The target is the 5'-nucleotidase SurE from Ruthia magnifica subsp. Calyptogena magnifica: MKILISNDDGYQAPGIVQLAQSLTQEHEIIVVAPSENKSASSSSLTFDNPLRPIQISNNVYKIDATPSDCVHLALCGFLNEKIDLVVTGINFGANLGDDVIYSGTVAGAIEGRFLGLPSVAISLASWKGQHFETAGIIAKQLINQISHTQLSHDTVLNVNVPDVSLNYIKGFQTTRLGKRHMSEQSVADKDDPTLYWIGENGKEADNGVGTDFHAIANYYVSVTPLQIDLTKYNEIDTVSKWLNQIK

The starting design is a 70-residue minibinder: GNNMFLKFIYDLYKKSAKAKTEAELKAVFDQTYDDYKNGVYDDDSNDTGEQVKESFNELYEQLLAELLAQ

Structure prediction before any mutation:
């Protein structure tokens, strides 16, 4: 396959380099990724200024842009290549539960929704980053079998890998997103009280069996099928009935 | 096939993990870049060659900052 790889950590981050190395023997890899870490701003498309892809080497490009921009421009713009699959990652850190909403790793994979195969977002679920090679092996296993799925092309697979050596991985679990409590309070900067830091993510509220949080805590690779259509179909009638009561 | 840059960056991360001093880290980077240059015979663009050098320098500064912060 010809696989487009991107991330939100930057074009030469350890995770994307590992991902490319894990796949390059069996697939043609094209990297189009941010010039630097875009984790905090990575879920948006840039419409208000032009973007410049810069070729680093054959099949490796950087753009001073979000991962969504990178994938979009690669698929709909400057690459003269037919791409079969989008894979984002391997992210340095987890993308679990409600955090998926803010994930540039997931957002970049969503841009592959028009291709014939489900896009894949892959994360190493740790801040230590000790076992990217484990996540690379897992990525290779999944991607080599991706053409045998009966999943719709607009499915995004959100994959989180425990940061352990491969022999400690107990297997795969198909999961649902867990939930977090509300975020921690914003904190004023020590040196400039007019600046504030965004508070830490809330603690896990729903981390029960079947969740992505539970799978990671028990040394399973978590695979969560995500839908892109955010419509809450089972509440359309409820909303309609309520609207009919508005005077 | 065309992922030599990424292969050398991968090798660079593995070798740099063993460096404990600035001198050791610099030696790893200098040797790896020289090996890359000597392995790359197709220079289709001066900008591409310059971008690879800049990329190695950017990563060196990042890893040096991390080493010194320990």
């Amino acid at each position: 396959m010809k696989i487009l790889i991107s991330n939100d950590d930057g074009y030469q981050a350890p995770g994307i380099v590992q991902l490319a190395q894990s796949l390059t023997q069996e697939h043609e890899i094209i990297v189009v990724a941010p010039s630097e870490n875009k984790s905090a701003s990575s879920s948006s498309l840039t419409f208000d200024n032009p973007l410049r892809p810069i070729q680093i080497s054959n099949n490796v490009y950087k753009i001073d842009a979000t991962p969504s921009d990178c994938v979009h421009l690669a698929l709909c713009g400057f690459l003269n290549e037919k791409i079969d699959l989008v894979v984002t990652g391997i992210n340095f850190g987890a993308n679990l539960g409600d955090d998926v909403i803010y994930s540039g790793t997931v957002a970049g994979a969503i841009e592959g929704r028009f291709l014939g195969l489900p896009s894949v977002a892959i994360s190493l679920a740790s801040w230590k980053g000790q076992h990217f090679e484990t996540a690379g092996i897992i990525a290779k296993q999944l991607i080599n079998q991706i053409s045998h799925t009966q999943l719709s092309h607009d499915t995004v697979l959100n994959v989180n890998v425990p940061d352990v050596s491969l022999n400690y991985i107990k297997g795969f679990q198909t999961t649902r997103l867990g939930k977090r409590h509300m975020s921690e309070q914003s904190v004023a900067d020590k040196d400039d009280p007019t600046l504030y830091w965004i508070g830490e993510n809330g603690k896990e509220a729903d981390n029960g069996v079947g969740t992505d949080f539970h799978a990671i805590a028990n040394y399973y690779v978590s695979v969560t099928p995500l839908q892109i259509d955010l419509t809450k179909y089972n509440e359309i009638d409820t909303v309609s009935k309520w609207l009919n009561q508005i005077k | 096939g065309n992922n030599m840059f990424l292969k050398f960056i991968y090798d660079l991360y593995k070798k740099s993990a063993k460096a404990k001093t600035e001198a050791e880290l610099k030696a790893v980077f200098d040797q790896t870049y020289d090996d890359y240059k000597n392995g790359v015979y197709d220079d289709d663009s001066n900008d591409t060659g310059e971008q690879v050098k800049e990329s190695f320098n950017e990563l060196y500064e990042q890893l040096l900052a991390e080493l010194l912060a320990q």

The site combines a nonpolar patch, formed by target V17, V31, I56 and V60, with a loop carrying target Y11 and Q12. Binder helix 1 lies across it, with F5 against target Y11, I56, S57 and V60, while helix 3 meets one edge. All structures and binding effects here are computed predictions, not measurements. Each trial modifies the baseline, the best design so far.

Trial 1 makes N2->S, I9->V and Y36->Q. Of these binder residues, only I9 has a steady partner, target V17. The variant scores far below the baseline and cannot be placed reliably on the target. A shorter side chain at position 9 may cover the patch less well, but the cause is unresolved.

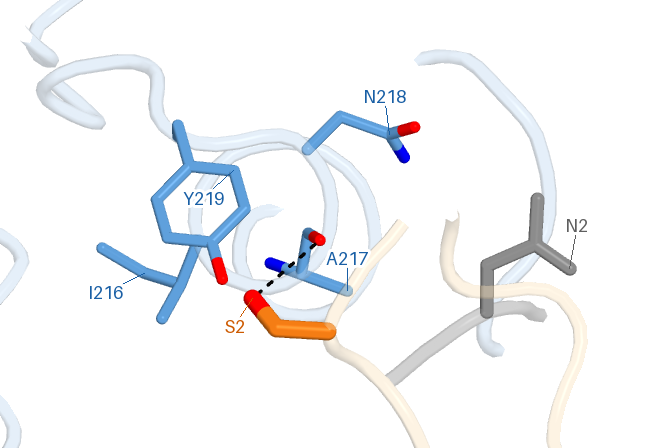
N2->S near target I216, A217, N218 and Y219, with the old binder overlaid on the new pose (old side chain gray, new orange, target residues blue). In every panel, a dashed line is a polar contact in that particular model; the text counts only contacts that most of the models share.

Trial 2 pairs I9->M, at the contact with target V17, with K14->L, at a salt bridge to target E133. Together they are expected to hurt. M9 still reaches V17, but L14 finds no partner, so the lost charge pair is a plausible cost.

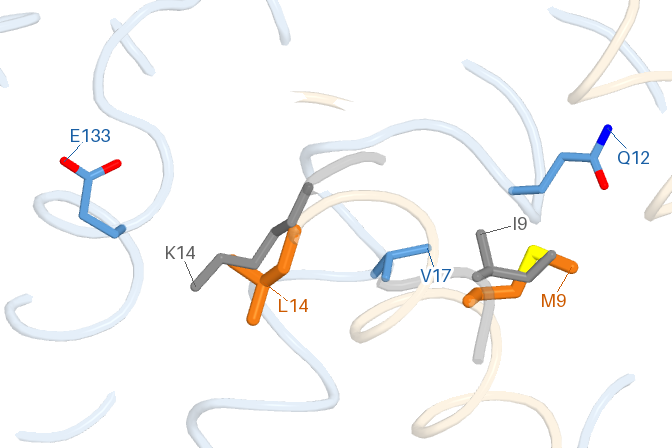
I9->M and K14->L with target Q12, V17 and E133.

In trial 3, L6->V changes a residue resting on target V31 and V60, and L59->Q one that grazes target Q12. This is expected to be a much weaker binder, with no dependable pose. Valine may be too short for the patch, or glutamine may unsettle the binder's own packing.

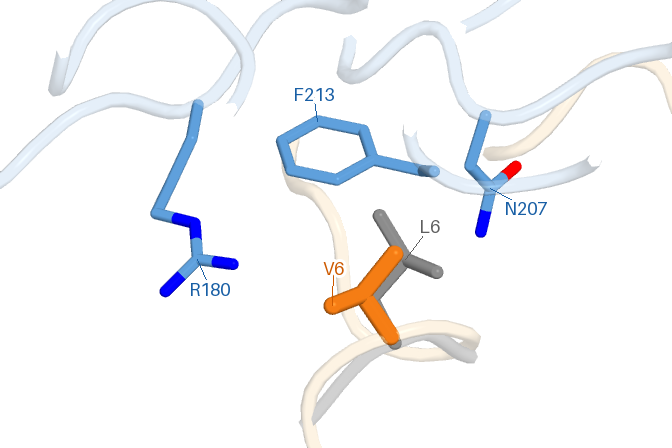
L6->V near target R180, N207 and F213, with the old binder overlaid on the new pose.

Trial 4 makes Y10->M and Y13->I. Binder Y10 lies against target V17 and Q21, while Y13 covers target A13 and P14 and hydrogen-bonds to the Q12 backbone. The design scores below the baseline and sits differently: M10 meets target V17, A20, V31 and V60, and I13 meets target Y11, Q12 and I56. The rings may help set the register of helix 1.

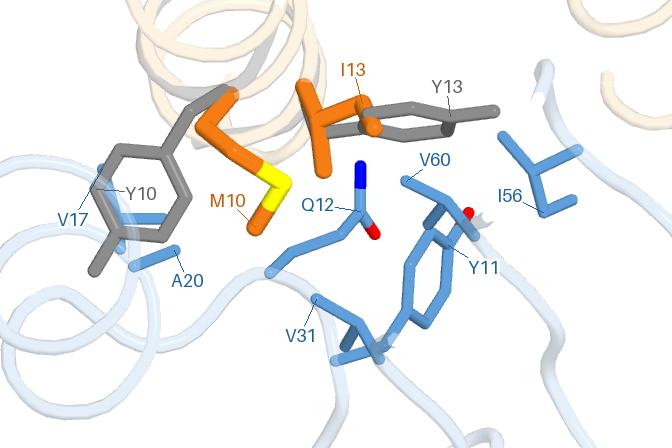
Y10->M and Y13->I with target Y11, Q12, V17, A20, V31, I56 and V60, the old binder overlaid on the new pose.

Trial 5 combines L6->Y, over target V31 and V60, with S55->A, where serine hydrogen-bonds to target Y11. It scores slightly above the baseline, and both mutations carry forward. Y6 keeps leucine's contacts, adds target V17 and A20, and hydrogen-bonds to the Y11 backbone. A55 still rests on Y11, while binder E58 now bonds to that residue and forms a salt bridge with target K62. Tyrosine plausibly fills the patch better while satisfying its hydroxyl, though neither mutation is tested alone.

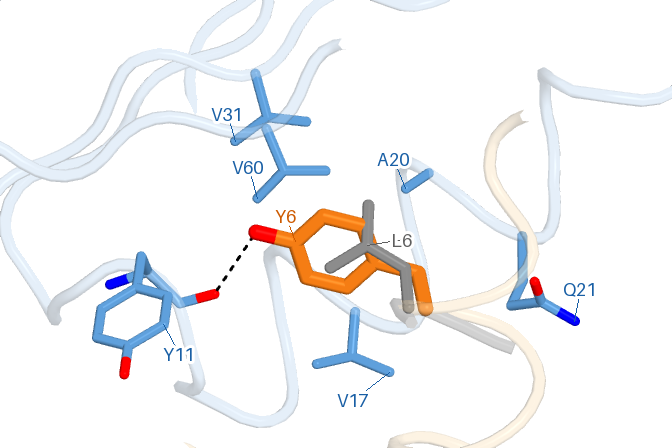
L6->Y with target Y11, V17, A20, Q21, V31 and V60.

Trial 6 makes G1->Y, at a terminus with no steady contact, and Y6->W, at the tyrosine bonded to the target Y11 backbone. The pair is expected to hurt badly. Y1 reaches target T24 and E28, but W6, while gaining target I29, loses V17 and the backbone bond. The bulkier indole probably cannot reproduce tyrosine's fit.

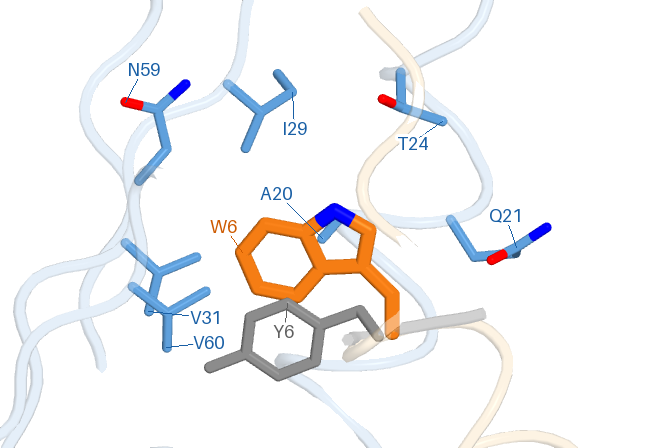
Y6->W with target A20, I29, V31 and V60 among its neighbors.

In trial 7, Y10->S replaces the ring on target V17 and Q21, and Y13->V the ring on target Q12, A13 and P14. The result scores far below the baseline. The pose shifts, S10 only brushes its partners, and V13 has no lasting contact. Small side chains apparently cannot span this surface, and new hydrogen bonds from binder N2 and N3 do not compensate.

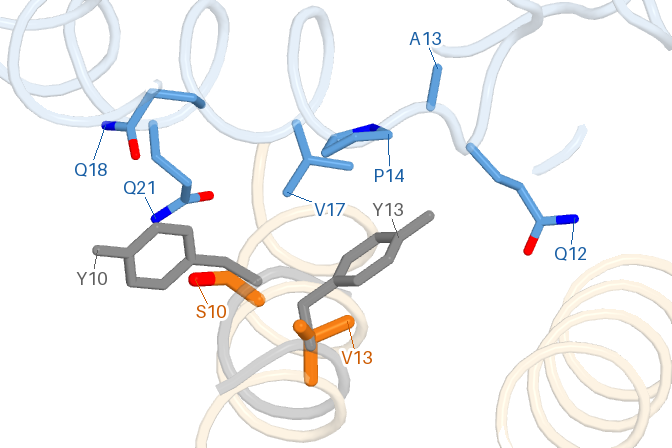
Y10->S and Y13->V with target Q12, A13, P14, V17, Q18 and Q21.

Trial 8 changes the same rings through Y10->I and Y13->L, adding N2->H at a position without a steady partner. A much weaker binder is expected, and no reliable pose emerges. Hydrophobicity alone seems insufficient at positions 10 and 13, although H2 could contribute.

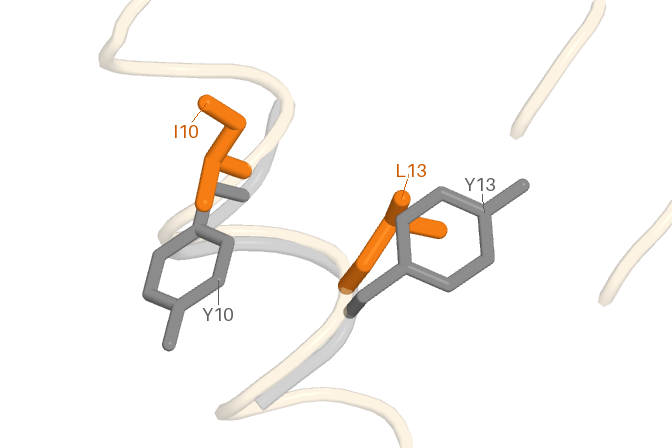
Y13->L and Y10->I, with the old binder overlaid on the new pose and no target residue close enough to draw.

Trial 9 makes K7->Y, where the binder backbone bonds to target Q21, and V52->W, beside target I56. It scores below the baseline. Y7 adds packing against Q21, and W52 bonds to the I56 backbone and touches target S57. However, binder Y13 loses target A13 and E58 loses its salt bridge, suggesting that the bulk disturbs contacts elsewhere.

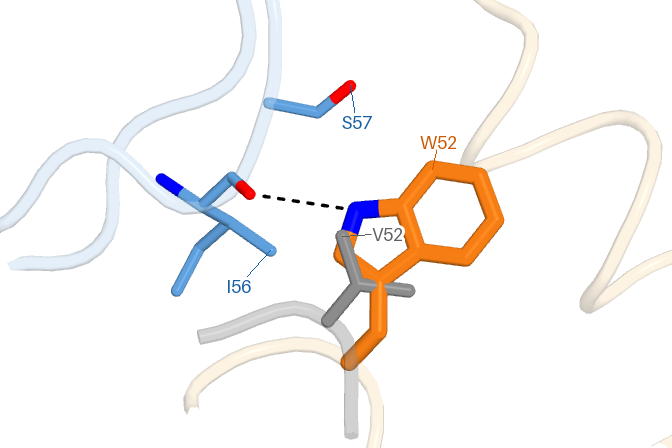
V52->W with target I56 and S57.

Trial 10 brings G1->P and N3->Y. Binder G1 has no steady partner, and N3 skims target T24, I29, N58, N59 and V60. These mutations are expected to hurt. Y3 settles against T24 and P1 stays free, while binder F5 loses target S57 and V52 loses target I56. Gains near the terminus may come at the expense of packing on that strand.

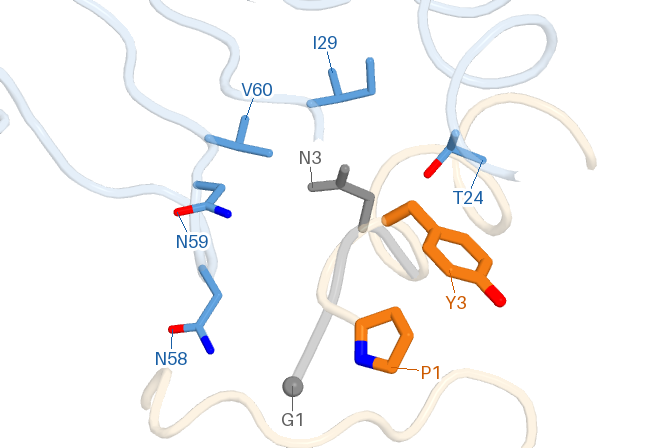
N3->Y and G1->P with target T24, I29, N58, N59 and V60.

Trial 11 combines N3->Y and L59->I, both at glancing contacts, with Y13->M, at the ring bonded to the target Q12 backbone. The design scores far below the baseline and has no trustworthy placement. Losing Y13 is a reasonable suspect, but there are no contacts to confirm it.

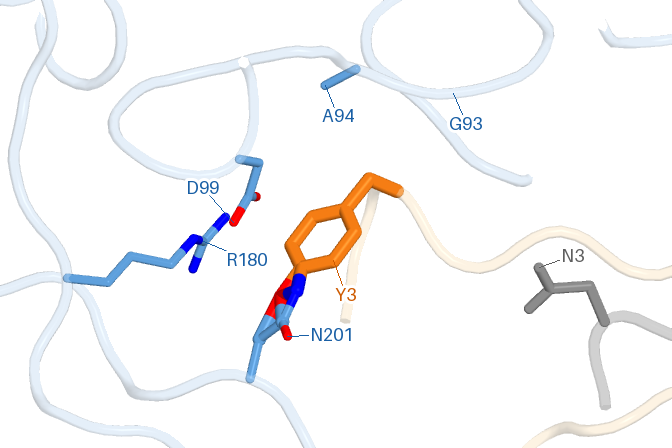
N3->Y near target G93, A94, D99, R180 and N201, with the old binder overlaid on the new pose.

In trial 12, Y6->F removes the hydroxyl bonded to the target Y11 backbone, and A55->S returns serine to the position resting on Y11. This is expected to be a weaker binder. F6 still covers the nonpolar patch, and S55 regains its hydrogen bond. The result fits a useful role for the Y6 hydroxyl, a preference for alanine in helix 3, or both.

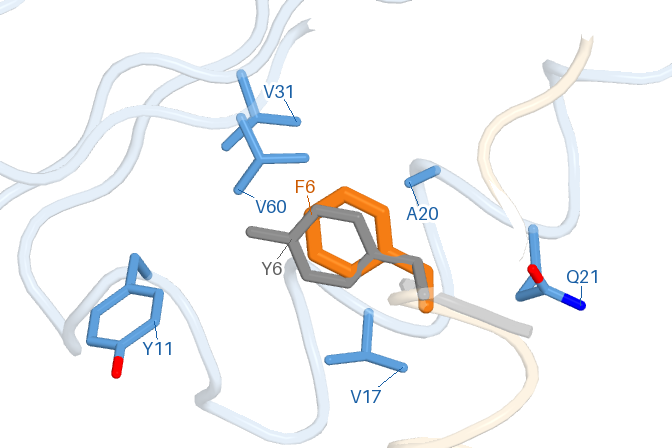
Y6->F with target Y11, V17, A20, Q21, V31 and V60.

Trial 13 makes N3->M, at the loosely engaged terminus, and Q51->N, at a contact with target I54 and I56. It scores below the baseline. M3 lies on target T24 and I29, and N51 keeps I56 and bonds to the target Q55 backbone. Binder F5 loses target S57, and K7 and Y10 lose target Q21, so helix 1 may be less well seated.

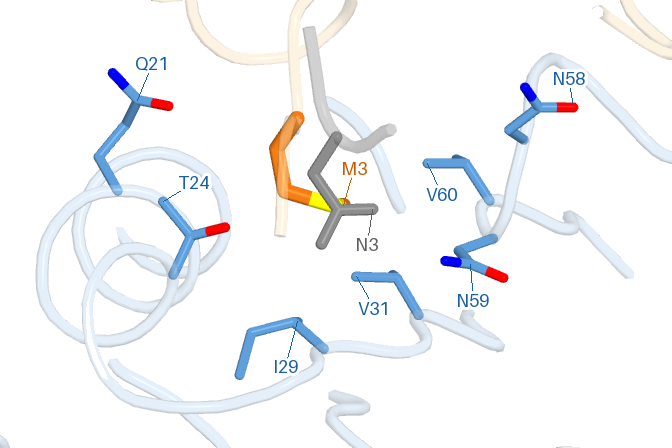
N3->M with target T24, I29, N58, N59 and V60 among its neighbors.

Trial 14 makes I9->L, Y10->F and T48->F. Binder I9 touches target V17, Y10 touches V17 and Q21, and loop residue T48 has no steady partner. The set is expected to help, and all three join the baseline. L9 adds target Q12, F10 keeps both contacts without a hydroxyl, and F48 lies along target Q55, I56 and S57. That added strand coverage is an appealing explanation, though leucine also suits a helix better than isoleucine, and the credit cannot be divided.

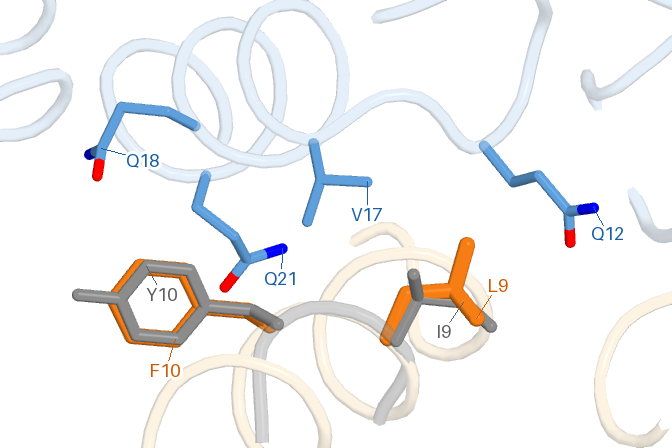
Y10->F and I9->L with target Q12, V17, Q18 and Q21.

Trial 15 pairs N2->T with Y13->V. Binder N2 now bonds to target Q25, and Y13 engages target Q12, A13, P14 and V17. The variant scores below the baseline. T2 preserves the Q25 bond whereas V13 holds none of the ring's contacts, making position 13 the likelier cause.

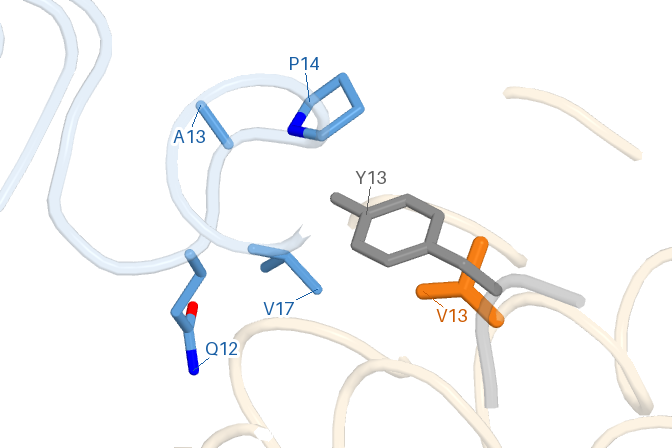
Y13->V with target Q12, A13, P14 and V17.

Trial 16 makes Y33->W, at a helix 2 position with no steady target contact, and Q51->E, against target I56. It is expected to be a stronger binder, and both mutations are kept. W33 remains off the interface and E51 still touches I56, so the contacts do not explain the gain. Better internal packing or attraction between E51 and target K62 is possible.

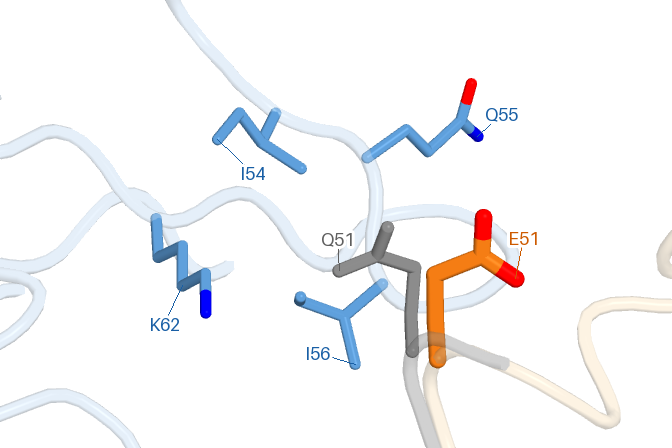
Q51->E with target I54, Q55, I56 and K62.

The best design comes from trial 16 and scores far above the start, carrying L6->Y, I9->L, Y10->F, Y33->W, T48->F, Q51->E and S55->A: GNNMFYKFLFDLYKKSAKAKTEAELKAVFDQTWDDYKNGVYDDDSNDFGEEVKEAFNELYEQLLAELLAQ

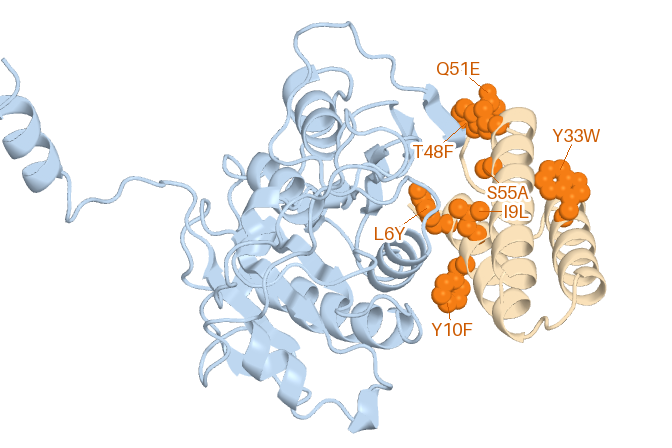
The final complex, with the target pale blue, the binder pale orange and side chains that differ from the start as orange spheres.

The predictions favor an aromatic face on binder helix 1. F5, never varied, spans target Y11, I56 and V60. Tyrosine suits positions 6 and 13, where it combines packing with hydrogen bonds to the target backbone at Y11 and Q12, respectively. Between them, leucine at 9 and a ring at 10, which needs no hydroxyl, cover target V17. Alongside, the favored design places F48 and E51 at target I56, and a small A55 and polar E58 at target Y11.

Because the mutations come in groups, these preferences are inferences. The predictions argue against valine or tryptophan at binder position 6, nonaromatic residues at 10 and 13, and large rings at 7 and 52 together. They also disfavor bulk at the N terminus, where added contacts repeatedly accompany losses along helix 1.